The target is small nuclear ribonucleoprotein E from flowering plants (Mesangiospermae).

Target sequence: MASTKVQRIMTQPINLIFRFLQSKARIQIWLFEQKDLRIEGRIIGFDEYMNLVLDEAEEINIKKDTRKSLGRILLKGDNITLMMNTGK

Starting nanobody, numbered sequentially along the chain: EVQLVESGGGVVQPGGSLRLSCAASGFTISDYNMAWYRQAAGIERELIALILSNGTQNYVDSVKGRFTISRDNSENTMYLQMNSLRAEDTGLYYCARWDVEELDLIYWGQGTLVTVSS

A model of the two together, with the target as the first chain:
Amino acid sequence: MASTKVQRIMTQPINLIFRFLQSKARIQIWLFEQKDLRIEGRIIGFDEYMNLVLDEAEEINIKKDTRKSLGRILLKGDNITLMMNTGK
Amino acid sequence: EVQLVESGGGVVQPGGSLRLSCAASGFTISDYNMAWYRQAAGIERELIALILSNGTQNYVDSVKGRFTISRDNSENTMYLQMNSLRAEDTGLYYCARWDVEELDLIYWGQGTLVTVSS
């Protein structure tokens, strides 16, 4: 099991986001002020404010252990607390 | 209307250089994140270089150190300087405008062909 460093949104990790996009990594995103829901998807575009276009996105309810397909979505950067590579 | 017109492709020997241009119209190039993609036969287009509106540049590992993305805002034109070209760089090269606020995301040019052969 690979260890992944946690990086807060306030550190401006544009190089990391580019690497996720380049590698077509499926990432899991933890949301600001939302403890029950996470977003998972592949980054296919972004801007300097860390707004992300995610493809094949899923909403994950960790309390109910359910997943909901969202398709392609825009996720605003100010809602992101943490991003991590799922390894998938 | 938004238009992107690539030019500068051609046939070049391994180790050679080419400079691709992407002339933009219908928008101001420095207001958007702009990218170069390439497509080899039988493969989907792959991102190779990105320049953000603030000037930050990113490159995939296979071209880092050999290719340079840049723009000239007075000419509303983006460039890709390609040095130390290899046979695997052969393909159709597209410039692209990213539009993160739209879910379709990308406006494409028509492509310019680069052939690296001895």

Every structure and binding outcome here is computed rather than measured.

Is the p.Trp98Met mutant predicted to be a better binder than the starting nanobody? No, a far poorer one. Trp98, in the binder's CDR3 loop, rests against the target's Leu21, Gly45 and Phe46, and with methionine there the binder has no reliable placement. A thin, flexible chain probably cannot replace the broad indole ring.

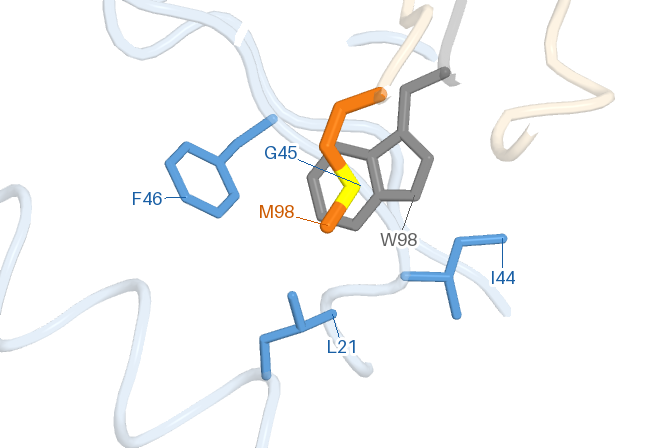
The p.Trp98Met site, with the old side chain gray, the new one orange, and target residues Leu21, Ile44, Gly45 and Phe46 blue. In every panel, a dashed line is a polar contact in that particular model; a bond that most other predictions lack is treated as absent in the text.

Does p.Asn58Leu weaken predicted binding? No, it strengthens it. In CDR2, Asn58 hydrogen-bonds to the target's Asn15 and touches Phe18. Leucine gives up the hydrogen bond but reaches target Ile14, Phe18 and Phe46, a greasy patch that plausibly suits it better. This mutant becomes the incumbent, the best design so far and the base for further substitutions.

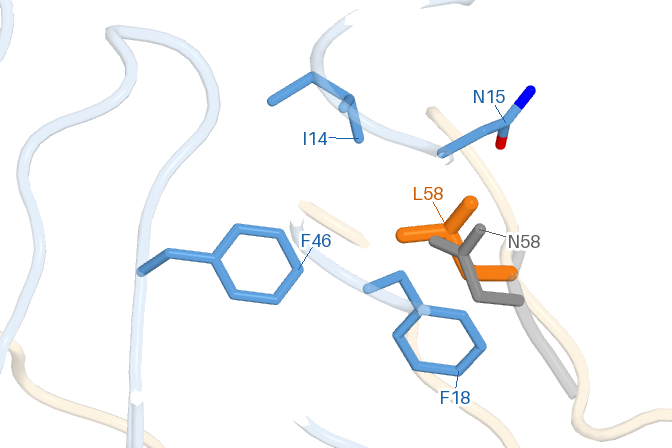
The p.Asn58Leu site with target Ile14, Asn15, Phe18 and Phe46.

Could p.Leu103Tyr boost binding? No, predicted binding stays level. The backbone of CDR3's Leu103 hydrogen-bonds to target Arg72, which tyrosine only grazes. A new contact between binder Val100 and target Leu74 may offset the loss. A tie leaves the incumbent in place.

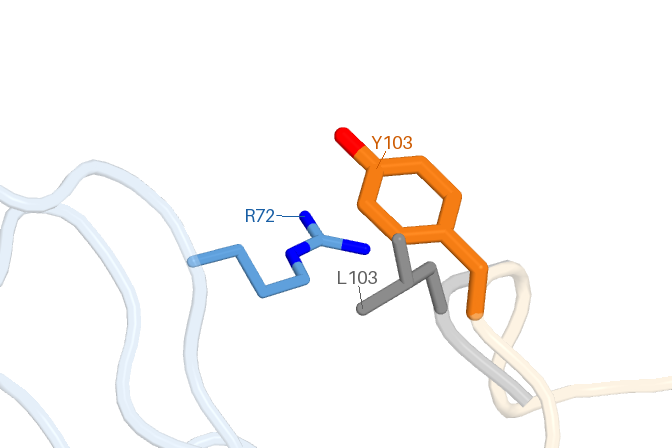
The p.Leu103Tyr site with target Arg72.

Is the p.Asn33Glu mutant a stronger binder in the model? No, it is far weaker. Asn33, in CDR1, hydrogen-bonds to the backbone of target Phe46, while the mutant finds no convincing bound position. One likely cause is the added negative charge near the target's Asp47 and Glu48.

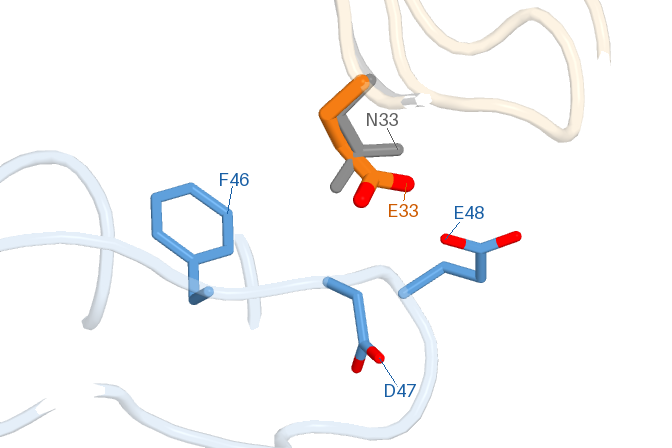
The p.Asn33Glu mutant laid onto the earlier design's pose, with target Phe46, Asp47 and Glu48.

Is p.Leu103Phe expected to make a better binder than the incumbent? No, they are on par. As with tyrosine, the backbone hydrogen bond to target Arg72 goes, and binder Val100 picks up target Leu74. Neither ring finds much to touch, which suggests that aromatic bulk has little to offer here.

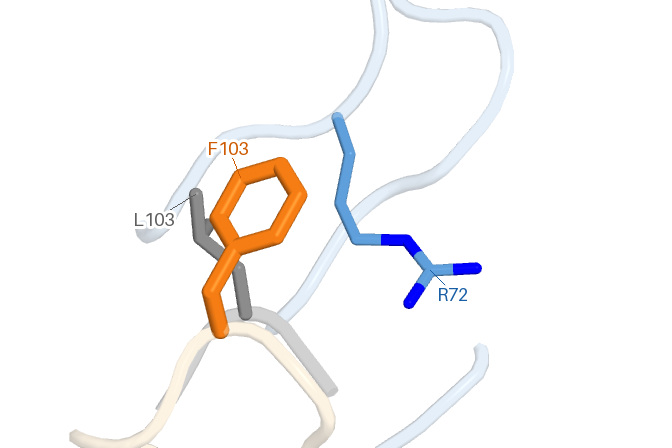
The p.Leu103Phe site with target Arg72.

Does p.Tyr59Phe make the modelled binding weaker? Not weaker, just equivalent. Both residues merely brush target Phe18 from this CDR2 position, so the tyrosine hydroxyl appears to add little to the interface.

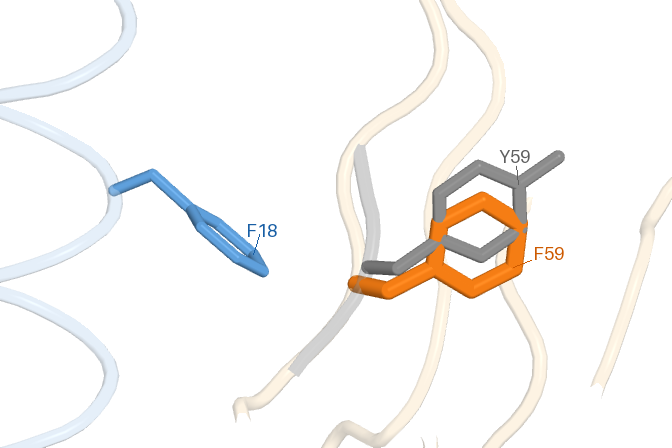
The p.Tyr59Phe site with target Phe18.

Could p.Tyr59Arg raise the predicted affinity? No, it holds steady. Arginine skims target Phe18 just as tyrosine does. Tolerance of both a ring and a charged chain suggests that position 59 is peripheral to the interface.

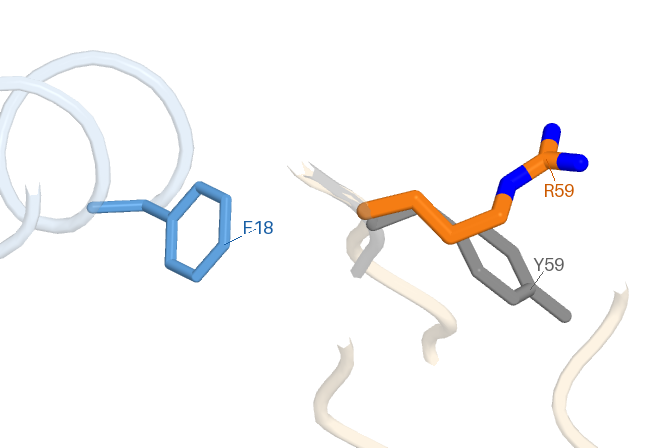
The p.Tyr59Arg site with target Phe18.

Is the p.Trp98Tyr mutant predicted to bind more strongly? No, more weakly. Tryptophan's packing against target Leu21, Gly45 and Phe46 dwindles to glancing contact with Leu21, Ile44 and Gly45. Binder Leu105 also loses target Gly45. Being aromatic is apparently not enough, and the size of the ring system seems to matter.

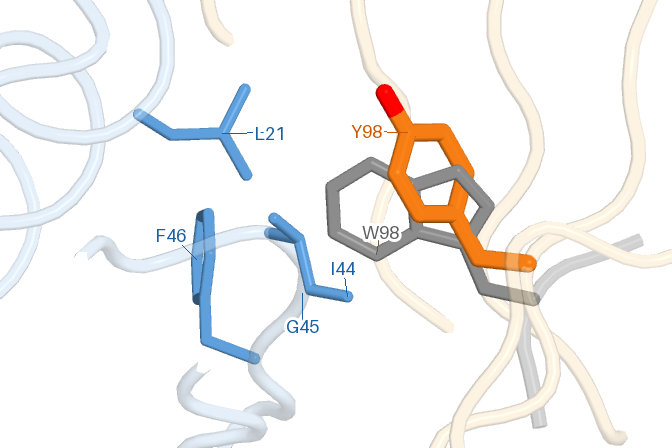
The p.Trp98Tyr site with target Leu21, Ile44, Gly45 and Phe46.

Does p.Val100Leu give a better predicted binder than the incumbent? Yes, it does. In the incumbent's CDR3, Val100 lies against target Phe46, Asp47 and Val53. Leucine keeps those partners and extends to Asn51 and Leu74, probably filling space that valine leaves empty. The new incumbent carries both Leu58 and Leu100.

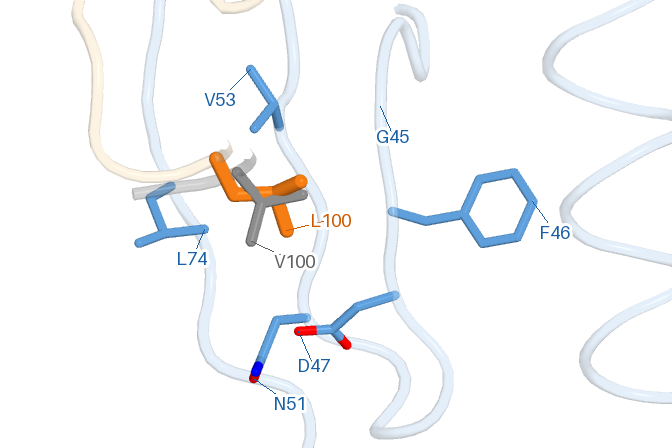
The p.Val100Leu site with target Gly45, Phe46, Asp47, Asn51, Val53 and Leu74.

Is p.Trp98Phe expected to weaken binding? Yes, the mutant comes out weaker. Where tryptophan spans target Leu21, Gly45 and Phe46, phenylalanine holds on to Gly45 alone. Like methionine and tyrosine, it seems too small to cover this surface.

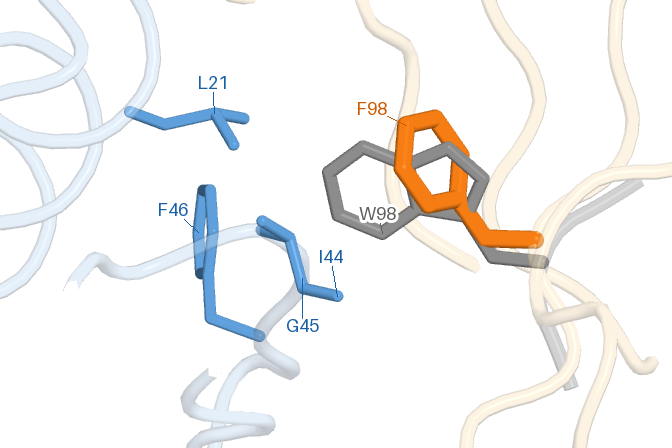
The p.Trp98Phe site with target Leu21, Ile44, Gly45 and Phe46.

Could p.Leu100Asp boost binding? No, it is predicted to reduce it sharply. Leu100 nestles among target Phe46, Asp47, Asn51, Val53 and Leu74, whereas the aspartate mutant cannot be placed with any confidence. Burying a carboxylate among hydrophobic side chains, beside another acid, is likely to be costly.

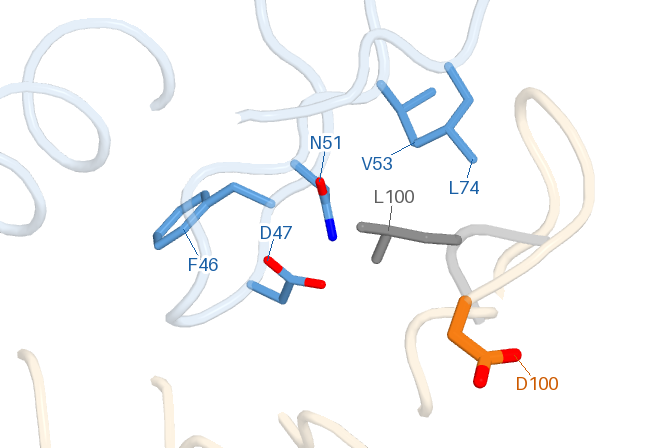
The p.Leu100Asp mutant laid onto the earlier design's pose, with target Phe46, Asp47, Asn51, Val53 and Leu74.

Is the p.Asp104Pro mutant a stronger binder? No, it is expected to bind about as well. CDR3's Asp104 hardly reaches target Arg72, and proline makes no consistent contact with the target. Binder Leu100 gains target Gly45, with no evident net benefit.

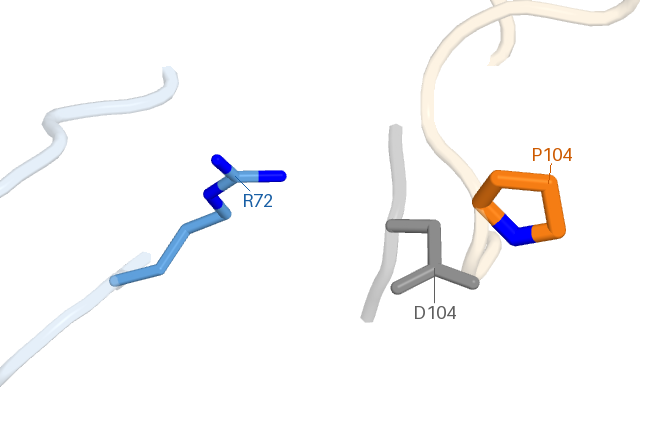
The p.Asp104Pro site with target Arg72.

Does p.Leu58Asn make a better binder than the incumbent? No, the prediction is a poorer one. Restoring asparagine keeps target Phe18 but drops Ile14 and Phe46, and the salt bridge from binder Asp61 to target Arg19 also disappears. The apparent preference for a hydrophobic residue here holds with Leu100 present.

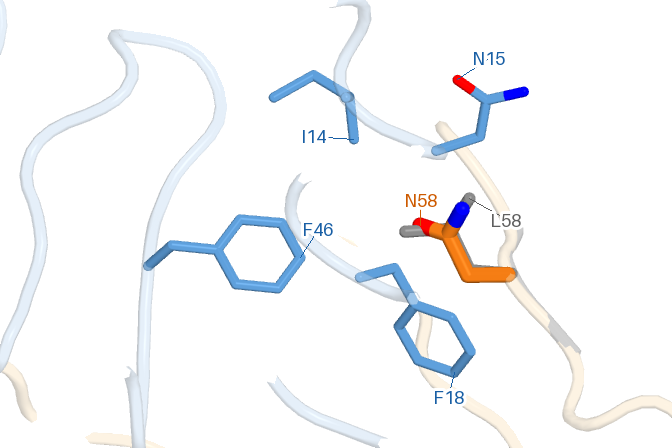
The p.Leu58Asn site with target Ile14, Asn15, Phe18 and Phe46.

Does p.Leu105Trp weaken computed binding? Yes, by a wide margin. CDR3's Leu105 leans on target Ile44, while tryptophan hydrogen-bonds to that residue's backbone. Meanwhile, binder Trp98 trades target Leu21 and Phe46 for Ile44 and Val53, and binder Ser53 loses its hydrogen bond to target Glu48. The bulky ring seems to push the interface out of register.

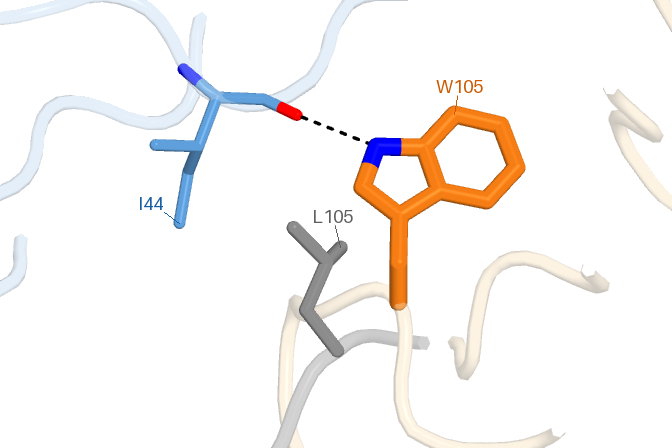
The p.Leu105Trp site with target Ile44, the old binder laid onto the new pose.

Could p.Asn54Asp improve affinity? No, the modelled affinity stays level. Both side chains sit against target Glu48 from CDR2. Aspartate brings like charges together without an evident penalty, which the contacts alone do not explain.

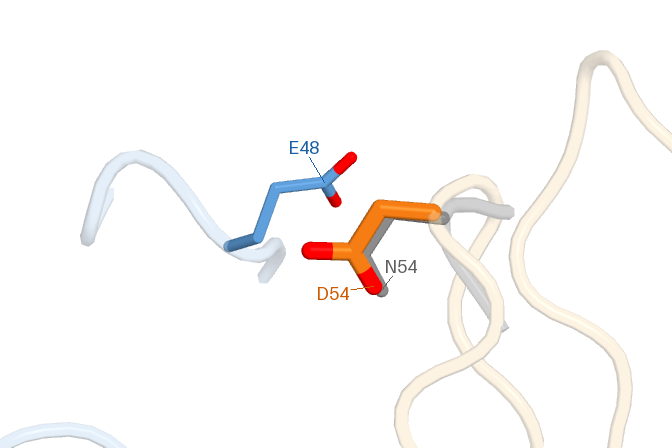
The p.Asn54Asp site with target Glu48.

Is the p.Leu50Ser mutant predicted to be a stronger binder? No, a much weaker one. CDR2's Leu50 presses against target Phe18 and Phe46, but serine scarcely reaches Phe18, and binder Trp98 loses target Gly45. A small polar residue probably leaves a gap beside the rings that new contacts elsewhere cannot make up for.

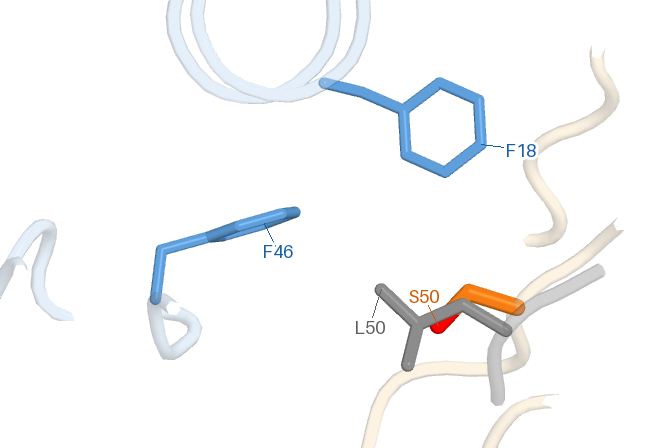
The p.Leu50Ser site with target Phe18 and Phe46.

Is the p.Asn33Pro mutant a better binder than the incumbent? Yes, it is predicted to be better. Proline forfeits the hydrogen bond to the target's Phe46 backbone and only lightly touches Phe46 and Asp47. The gain may come from CDR2, where Leu52 now meets target Phe46 and Asp47, and Asn54 forms a backbone hydrogen bond to target Glu48 as Ser53 loses its own. Asparagine's bond thus looks dispensable, pointing to charge or size as glutamate's problem at position 33. Pro33 is kept.

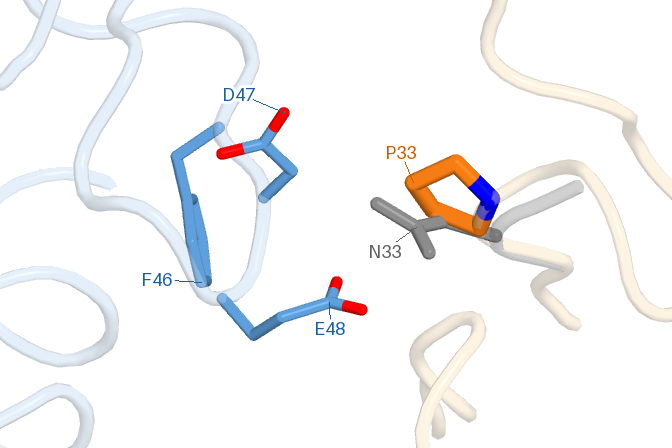
The p.Asn33Pro site with target Phe46, Asp47 and Glu48.

The best design overall combines p.Asn33Pro, p.Asn58Leu and p.Val100Leu. It is predicted to bind far better than the starting nanobody, with a confidently modelled interface.

Its sequence is: EVQLVESGGGVVQPGGSLRLSCAASGFTISDYPMAWYRQAAGIERELIALILSNGTQLYVDSVKGRFTISRDNSENTMYLQMNSLRAEDTGLYYCARWDLEELDLIYWGQGTLVTVSS

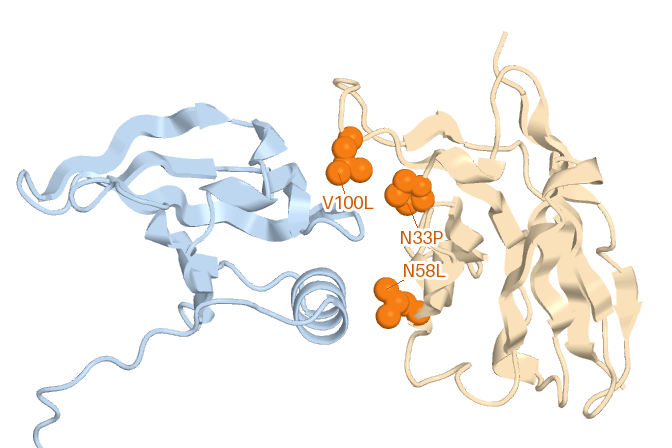
The whole final complex, with the target pale blue, the binder pale orange, and side chains that differ from the start as orange spheres.

The predictions favor a binder that covers the target's hydrophobic surface around Phe18 and Phe46 with well-fitted nonpolar side chains. Binder position 98 wants tryptophan, as methionine, tyrosine and phenylalanine all fall short. Leucines at 50 and 58 each bridge those target phenylalanines, leucine at 100 reaches from Phe46 to Val53 and Leu74, and leucine at 105 fits against Ile44. Proline is favored at 33, perhaps for its effect on neighboring contacts.

Around this core, the binder's framework residues Leu47 and Val60 touch target Phe18 and Gln22 respectively, and its Glu44 forms a salt bridge with target Lys24, though no substitution tests these contacts. The backbones of binder Asn54 and Leu103 hydrogen-bond to target Glu48 and Arg72. Binder positions 54, 59, 103 and 104 accept the substitutions tried with little predicted gain or loss.

The predictions argue against acidic residues at binder positions 33 and 100, near the target's Asp47, and against small polar residues at 50 and 58. They also discourage shrinking Trp98 or crowding position 105 with tryptophan: on this surface, a hydrophobic side chain also needs to be the size that fits.